The target is a plasmid stabilization system protein from Planctomycetota, and the sequence used here may be one domain of it. Its binding site is mostly helical, with a short stretch of strand, and mixes leucine-rich surface with charged side chains.

Target sequence: MKRNAGNVQLLLTDRALADLAEIRTYTAANFGKRQSEKYLDDLESALARIKEQPDLLRHEAQFSATLQFYRVNRHLVVCDRSELAIYVLTVIHGNRDIPSRLNELAPSLADEVEILRGKL

Starting antibody Fv: VH: QVQLVQSGAEVKKPGASVKVSCKAFGYTFRLYSIHWVRQAPGQGLEWVGWIFPFLGTTRYAQKFQGRVTMTRDTSISTAYMELSRLRSDDTAVYYCARAYSSSDMYFDSWGQGTMVTVSS VL: DIQMTQSPSSVSASVGDRVTIACQASQYISNYLNWYQQRPGKAPQLLIYKATTLQSGVPSRFSGSGSGTDFTLTINSLQPEDFATYYCQQGATNSLTFGGGTKLEIK

All structures and binding effects described here are computed estimates that would need confirming by experiment. Binder residues carry the label VH or VL, and residues without a label belong to the target. Numbering is sequential along each chain and follows no antibody scheme.

## Round 1: VH R30->L

The predicted outcome of VH R30->L is a large loss of binding relative to the starting design. In CDR-H1, the arginine forms salt bridges with E37, D41 and E44 and lies against L40. With leucine, the Fv cannot be placed reliably on the target. Losing the positive charge that matches this acidic patch is the likely cause.

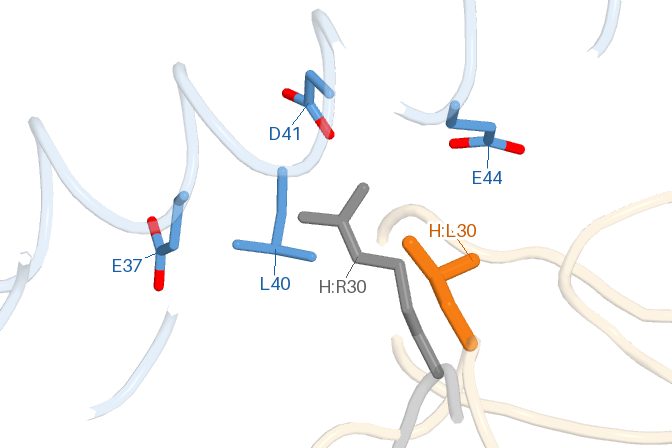
VH R30->L beside E37, L40, D41 and E44, with the old side chain gray, the new one orange and target residues blue. In every panel, a dashed line is a polar contact in that particular model; the text follows the consensus of the predictions, so the two can differ.

## Round 2: VH S102->E + VL A92->R

Computationally, the binder carrying VH S102->E + VL A92->R compares favorably with the starting design, and it becomes the current lead. The CDR-H3 serine hydrogen-bonds to D14 and the L12 backbone, whereas glutamate only grazes L12, D14, L116 and K119. In CDR-L3, alanine brushes K119, and arginine extends that light contact to I115 and G118. VH L55 also gains contact with E44. These changes do not clearly explain the gain, and this round cannot assign it to either substitution.

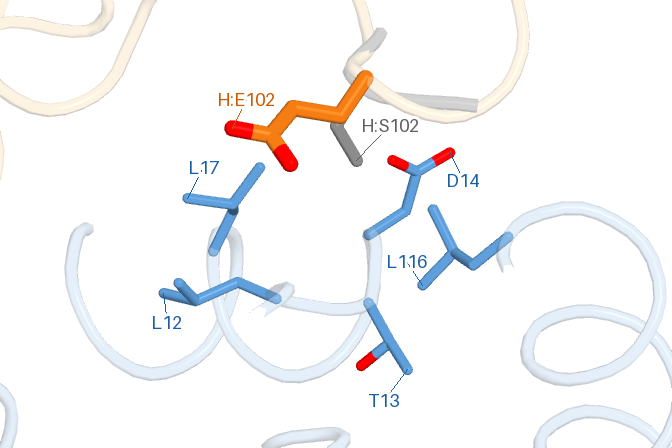
VH S102->E with target residues L12, T13, D14, L17 and L116.

## Round 3: VH F54->L + VL Y32->F

Predicted binding with VH F54->L + VL Y32->F holds, and the current lead is unchanged. In CDR-H2, VH F54 rests against L20, L43, E44 and L47, while leucine keeps only E44. Neighboring VH L55 loses its contacts with E44 and A48. Meanwhile, VL F32 in CDR-L1 sits more firmly on I115 than the tyrosine does, and the VL R92 backbone gains a hydrogen bond to K119. Gains on VL may offset losses on VH.

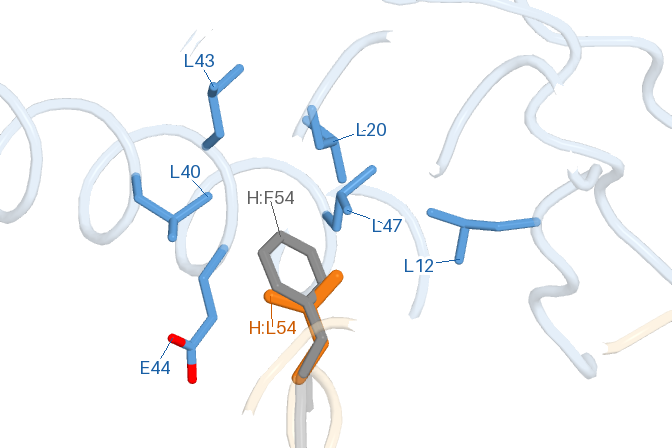
VH F54->L among target residues L12, L20, L40, L43, E44 and L47.

## Round 4: VH L31->G + VH S103->I

The VH L31->G + VH S103->I variant is predicted to bind the target far worse than the current lead. Glycine gives up the leucine's contacts with L20 and A21 and only skims L17. Isoleucine trades the serine's hydrogen bonds to D14 and K119 for packing against D14, E112, I115 and L116. Lost nonpolar surface, lost hydrogen bonds or both could be responsible, and neither substitution is kept.

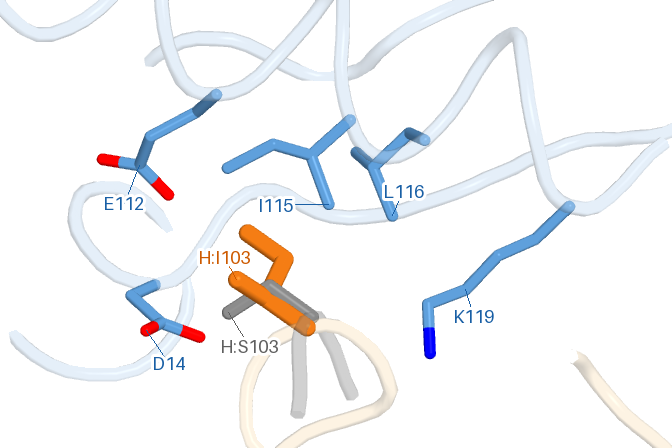
VH S103->I with target residues D14, E112, I115, L116 and K119.

## Round 5: VH T28->D

Bottom line on VH T28->D: predicted binding is essentially unaffected, so threonine stays. Both side chains lie against R24, and aspartate adds a salt bridge to it. However, VH R30 now sits close to R24, and repulsion between the arginines may cancel the benefit.

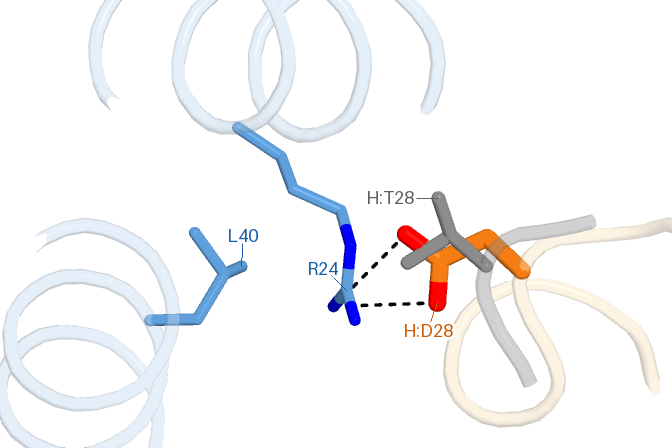
VH T28->D near target residues R24 and L40.

## Round 6: VH S103->N

Against the current lead, the VH S103->N variant ties on predicted affinity and is not carried forward. Serine hydrogen-bonds to D14 and, through its backbone, to K119. Asparagine instead bonds to E112 and nestles against D14, I115 and L116, apparently an even exchange.

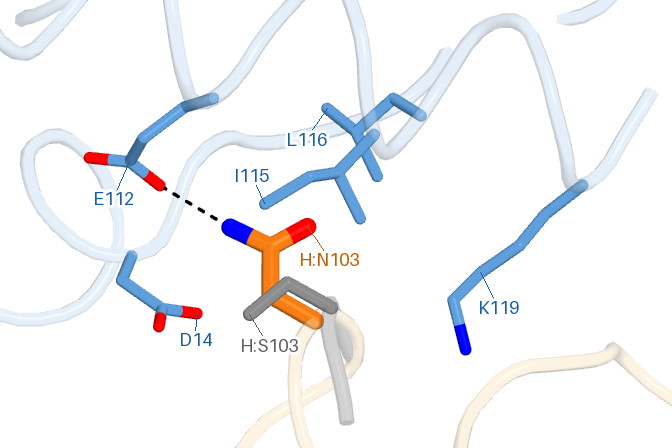
VH S103->N beside target residues D14, E112, I115, L116 and K119.

## Round 7: VH F54->R

The computed outcome of VH F54->R is a large loss of binding relative to the current lead. The phenylalanine contacts L20, L43, E44 and L47, while the arginine variant yields no dependable bound structure. Although E44 offers an opposite charge, the surrounding leucines probably make this a poor place for a charged group.

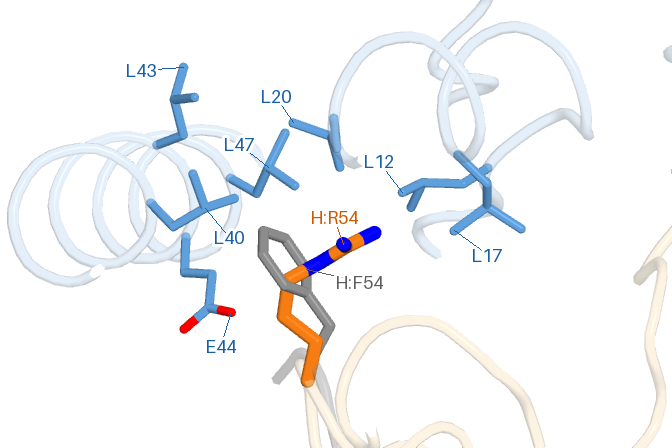
VH F54->R with target residues including L20, L43, E44 and L47.

## Round 8: VH T28->W + VH L31->W

Computationally, the binder carrying VH T28->W + VH L31->W compares very unfavorably with the current lead. The threonine meets R24 and the leucine meets L20 and A21, but with both replaced, the arrangement of the complex is uncertain. The large indole rings may crowd CDR-H1 against the helix, though either substitution alone could be the cause.

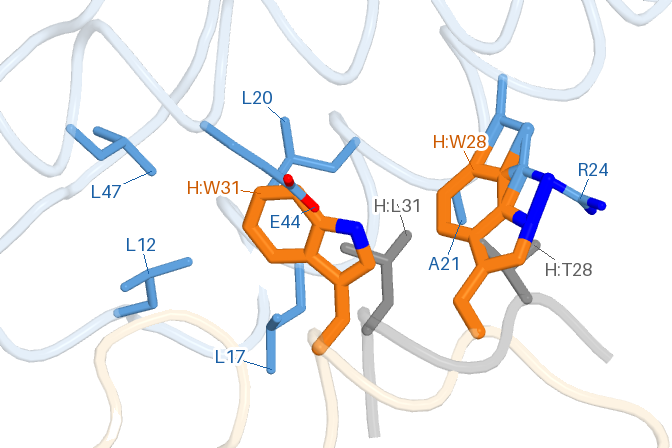
VH T28->W + VH L31->W with target residues including L17, L20, A21 and R24.

## Round 9: VH D104->Y + VL Y32->F

Predicted binding with VH D104->Y + VL Y32->F improves, and this variant becomes the current lead. VH D104 has only a glancing contact with K119, as VL Y32 does with I115. Both new rings settle against I115, suggesting better burial of this hydrophobic side chain. VH E102 also gains contact with L17 and a backbone hydrogen bond to D14, while VH S103 bonds to E112. VL Y32->F is paired with another substitution in round 3 as well, so the individual contributions remain unresolved.

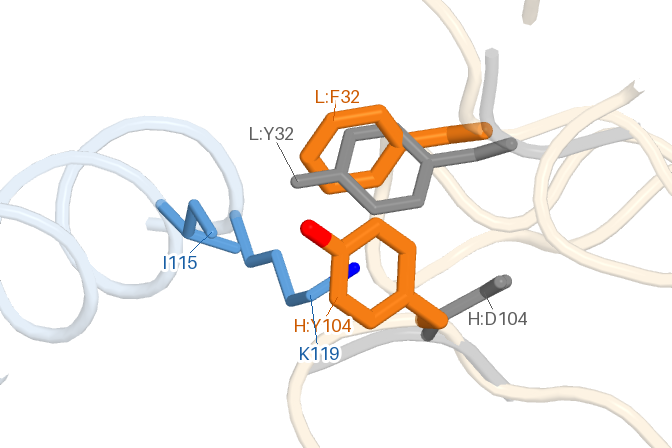
VH D104->Y + VL Y32->F beside target residues I115 and K119.

## Round 10: VH F54->E

The VH F54->E variant is expected to bind the target far worse than the current lead. The ring's contacts with L20, L43, E44 and L47 disappear, glutamate finds no lasting partner, and the Fv sits differently on the target. A negative charge plausibly suits neither the leucines nor the acidic E44.

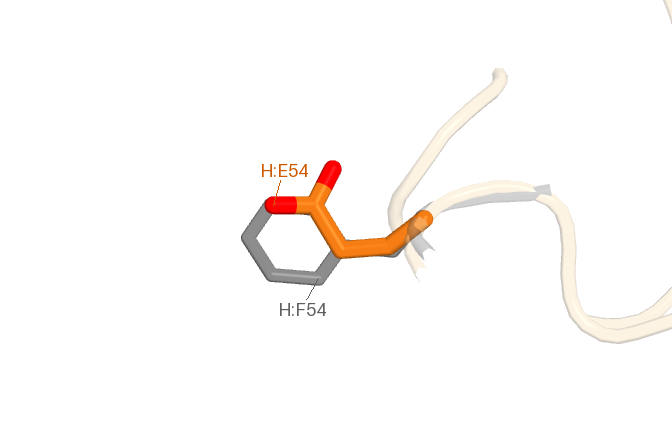
VH F54->E with the old binder laid onto the new pose and no target residue close enough to draw.

## Round 11: VH L31->V

Bottom line on VH L31->V: modelled binding is about the same, so leucine stays. Contact shifts from L20 and A21 to L17 and L20, and VH T28 takes up A21. Elsewhere, VL R92 gains contact with G118 and VH S103 loses its bond to E112. A smaller aliphatic side chain seems sufficient for this nonpolar surface.

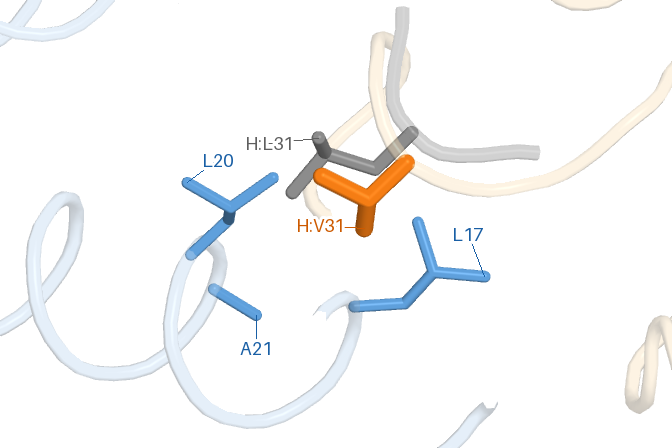
VH L31->V with target residues L17, L20 and A21.

## Round 12: VH S33->Y

Against the current lead, the VH S33->Y variant wins on predicted affinity and takes its place. This CDR-H1 serine has no persistent target contact, and tyrosine only brushes L17, so the benefit may be indirect. VH T28 gains a hydrogen bond to R24, VH F52 meets L12, and VH Y100 bonds to the A18 backbone. In exchange, VH E102 and VH S103 lose their bonds to D14, and VH E102 leaves L17. The ring may help seat the neighboring loops.

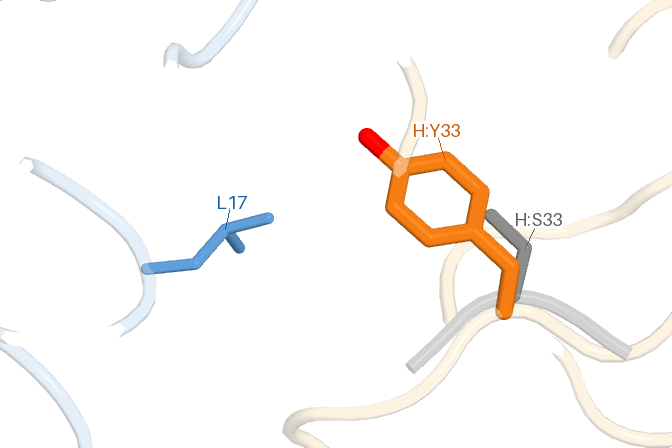
VH S33->Y near target residue L17.

## Round 13: VH R59->G + VH S101->M

The predicted outcome of VH R59->G + VH S101->M is a large loss of binding, and the current lead stands. Glycine removes a CDR-H2 hydrogen bond to Q9, and methionine touches D14 without the serine's hydrogen bond. VH E102 and VH S103 regain bonds to D14, but VH F54 loses L40, VH L55 loses E44 and VH Y100 loses A18. Either of the replaced polar side chains may be important, and the pairing does not show which.

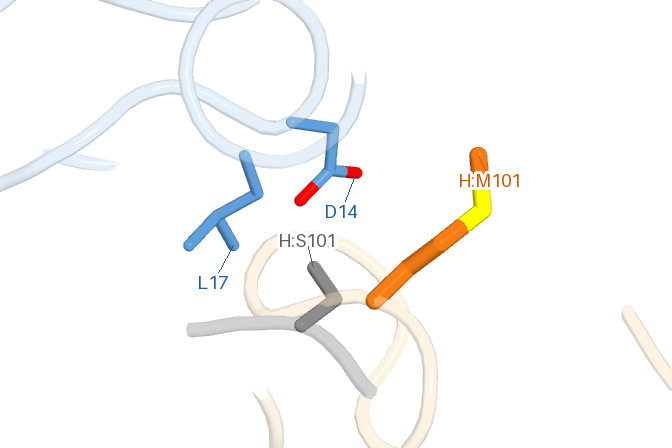
VH S101->M beside target residues D14 and L17.

## Round 14: VH F54->V

Computationally, the binder carrying VH F54->V binds far less well than the current lead. Phenylalanine spans L20, L40, L43, E44 and L47, while valine reaches only E44. VH L55 also loses E44, and VH E102 loses L11. Valine may be too short for this patch. Yet leucine also keeps only E44 in round 3, where it is tolerated alongside VL Y32->F in an earlier lead, so contacts alone do not explain the difference.

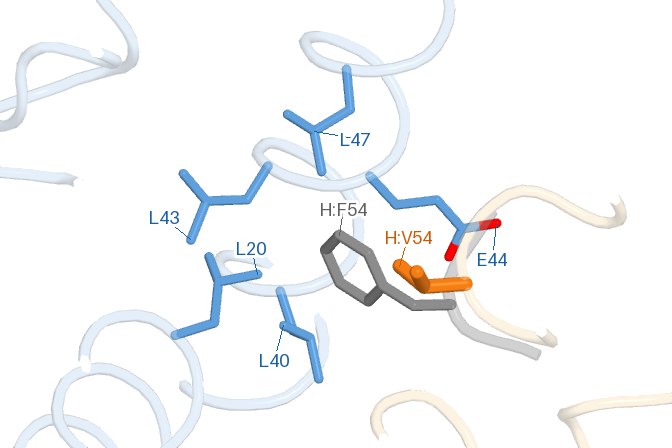
VH F54->V among target residues L20, L40, L43, E44 and L47.

## Round 15: VH E102->S

Predicted binding with VH E102->S worsens, so glutamate stays. In the current lead, it lies against L11 and L116, and its backbone bonds to K119. Serine restores the starting hydrogen bonds to D14 and the L12 backbone, and VH S103 gains contact with I115, but VH L55 loses E44 and VH Y100 loses A18. This single reversion supports glutamate in the present background, perhaps because it links the target's strand and C-terminal helix.

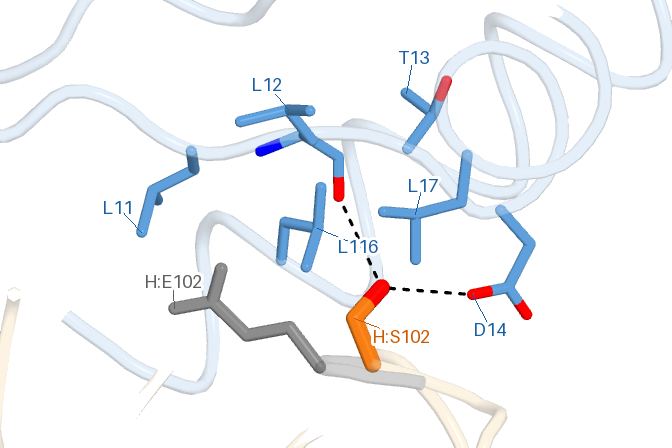
VH E102->S with target residues L11, L12, T13, D14, L17 and L116.

## Round 16: VH L55->F

The VH L55->F variant is predicted to bind the target far worse than the current lead. Leucine rests on E44 and L47, whereas phenylalanine keeps L47 and turns toward L10 and L12. VH F52 then loses L12, VH F54 loses L43 and VH E102 loses L11. The larger ring appears to make its contacts at its neighbors' expense.

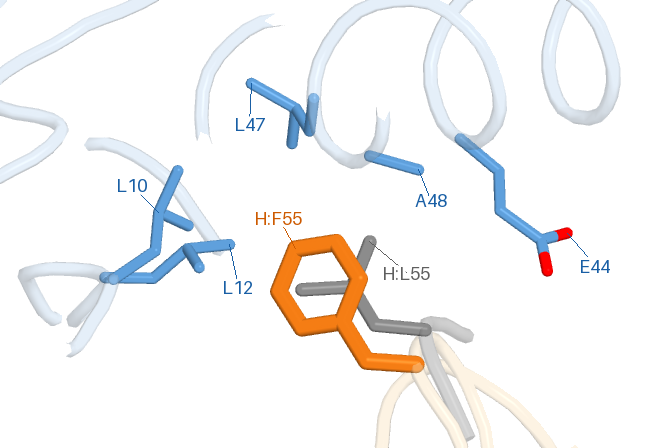
VH L55->F beside target residues L10, L12, E44, L47 and A48.

## Round 17: VH S103->M + VL R92->V

Bottom line on VH S103->M + VL R92->V: computed binding shows no real change, and the current lead is retained. Methionine keeps the backbone bond to K119 and adds contacts with T13, D14, E112, I115 and L116. Valine replaces the arginine's bond to the I115 backbone with one from its own backbone to K119. VH M105 gains packing against K119 as VL N94 loses it, and VH E102 leaves L11 and L116. The gains and losses seem to balance.

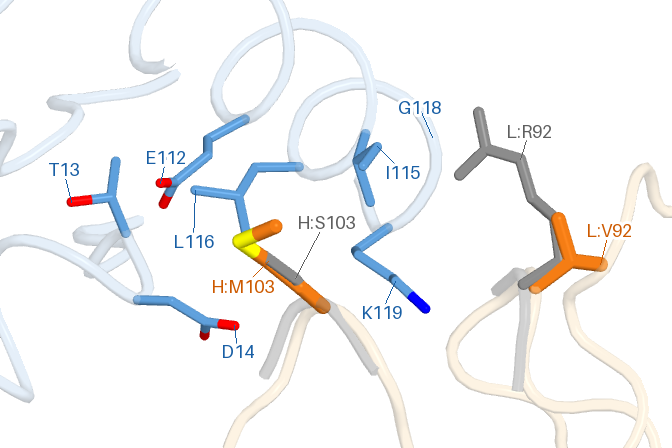
VH S103->M + VL R92->V with target residues including D14, E112, I115, L116 and K119.

## The best design

The round 12 variant is the best overall and is predicted to bind far better than the start, with a confidently modelled interface. It carries VH S33->Y + VH S102->E + VH D104->Y + VL Y32->F + VL A92->R.

Final sequence: VH: QVQLVQSGAEVKKPGASVKVSCKAFGYTFRLYYIHWVRQAPGQGLEWVGWIFPFLGTTRYAQKFQGRVTMTRDTSISTAYMELSRLRSDDTAVYYCARAYSESYMYFDSWGQGTMVTVSS VL: DIQMTQSPSSVSASVGDRVTIACQASQYISNFLNWYQQRPGKAPQLLIYKATTLQSGVPSRFSGSGSGTDFTLTINSLQPEDFATYYCQQGRTNSLTFGGGTKLEIK

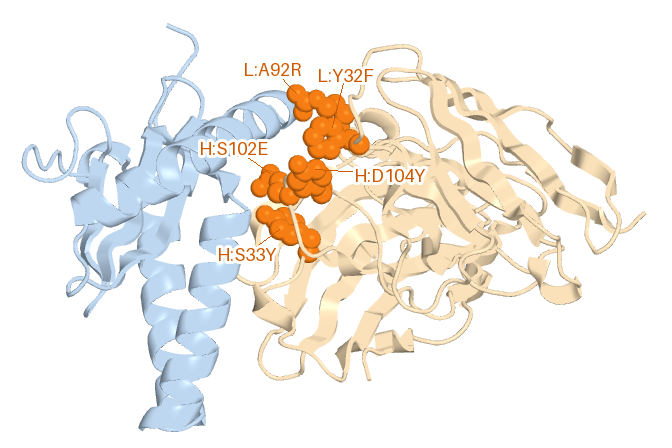
The whole final complex, with the target pale blue, the binder pale orange and side chains that differ from the start as orange spheres.

## What this target wants from a binder

The predictions favor positive charge at the acidic patch, where VH R30 pairs with D41 and E44 and framework VH R72 also meets E44. On the adjacent nonpolar surface, they favor phenylalanine at VH 54, leucine at VH 55 and a medium-sized aliphatic residue, leucine or valine, at VH 31. VH F52 covers L12 and L17, and tyrosine is preferred to serine at VH 33 despite little direct contact.

Toward the C-terminal helix, the favored design has glutamate at VH 102, aromatic rings at VH 104 and VL 32 against I115, and backbone hydrogen bonds from CDR-H3 and CDR-L3 to K119. It keeps polar partners for Q9 and D14 at VH 59 and VH 101, though these are tested only together. There is some latitude for aspartate at VH 28, asparagine at VH 103, or methionine there together with valine at VL 92.

The predictions disfavor leucine at VH 30, a charged residue or valine at VH 54, and phenylalanine at VH 55. Glycine or tryptophan at VH 31, tryptophan at VH 28 and isoleucine at VH 103 also warrant caution, although each appears only in a paired substitution.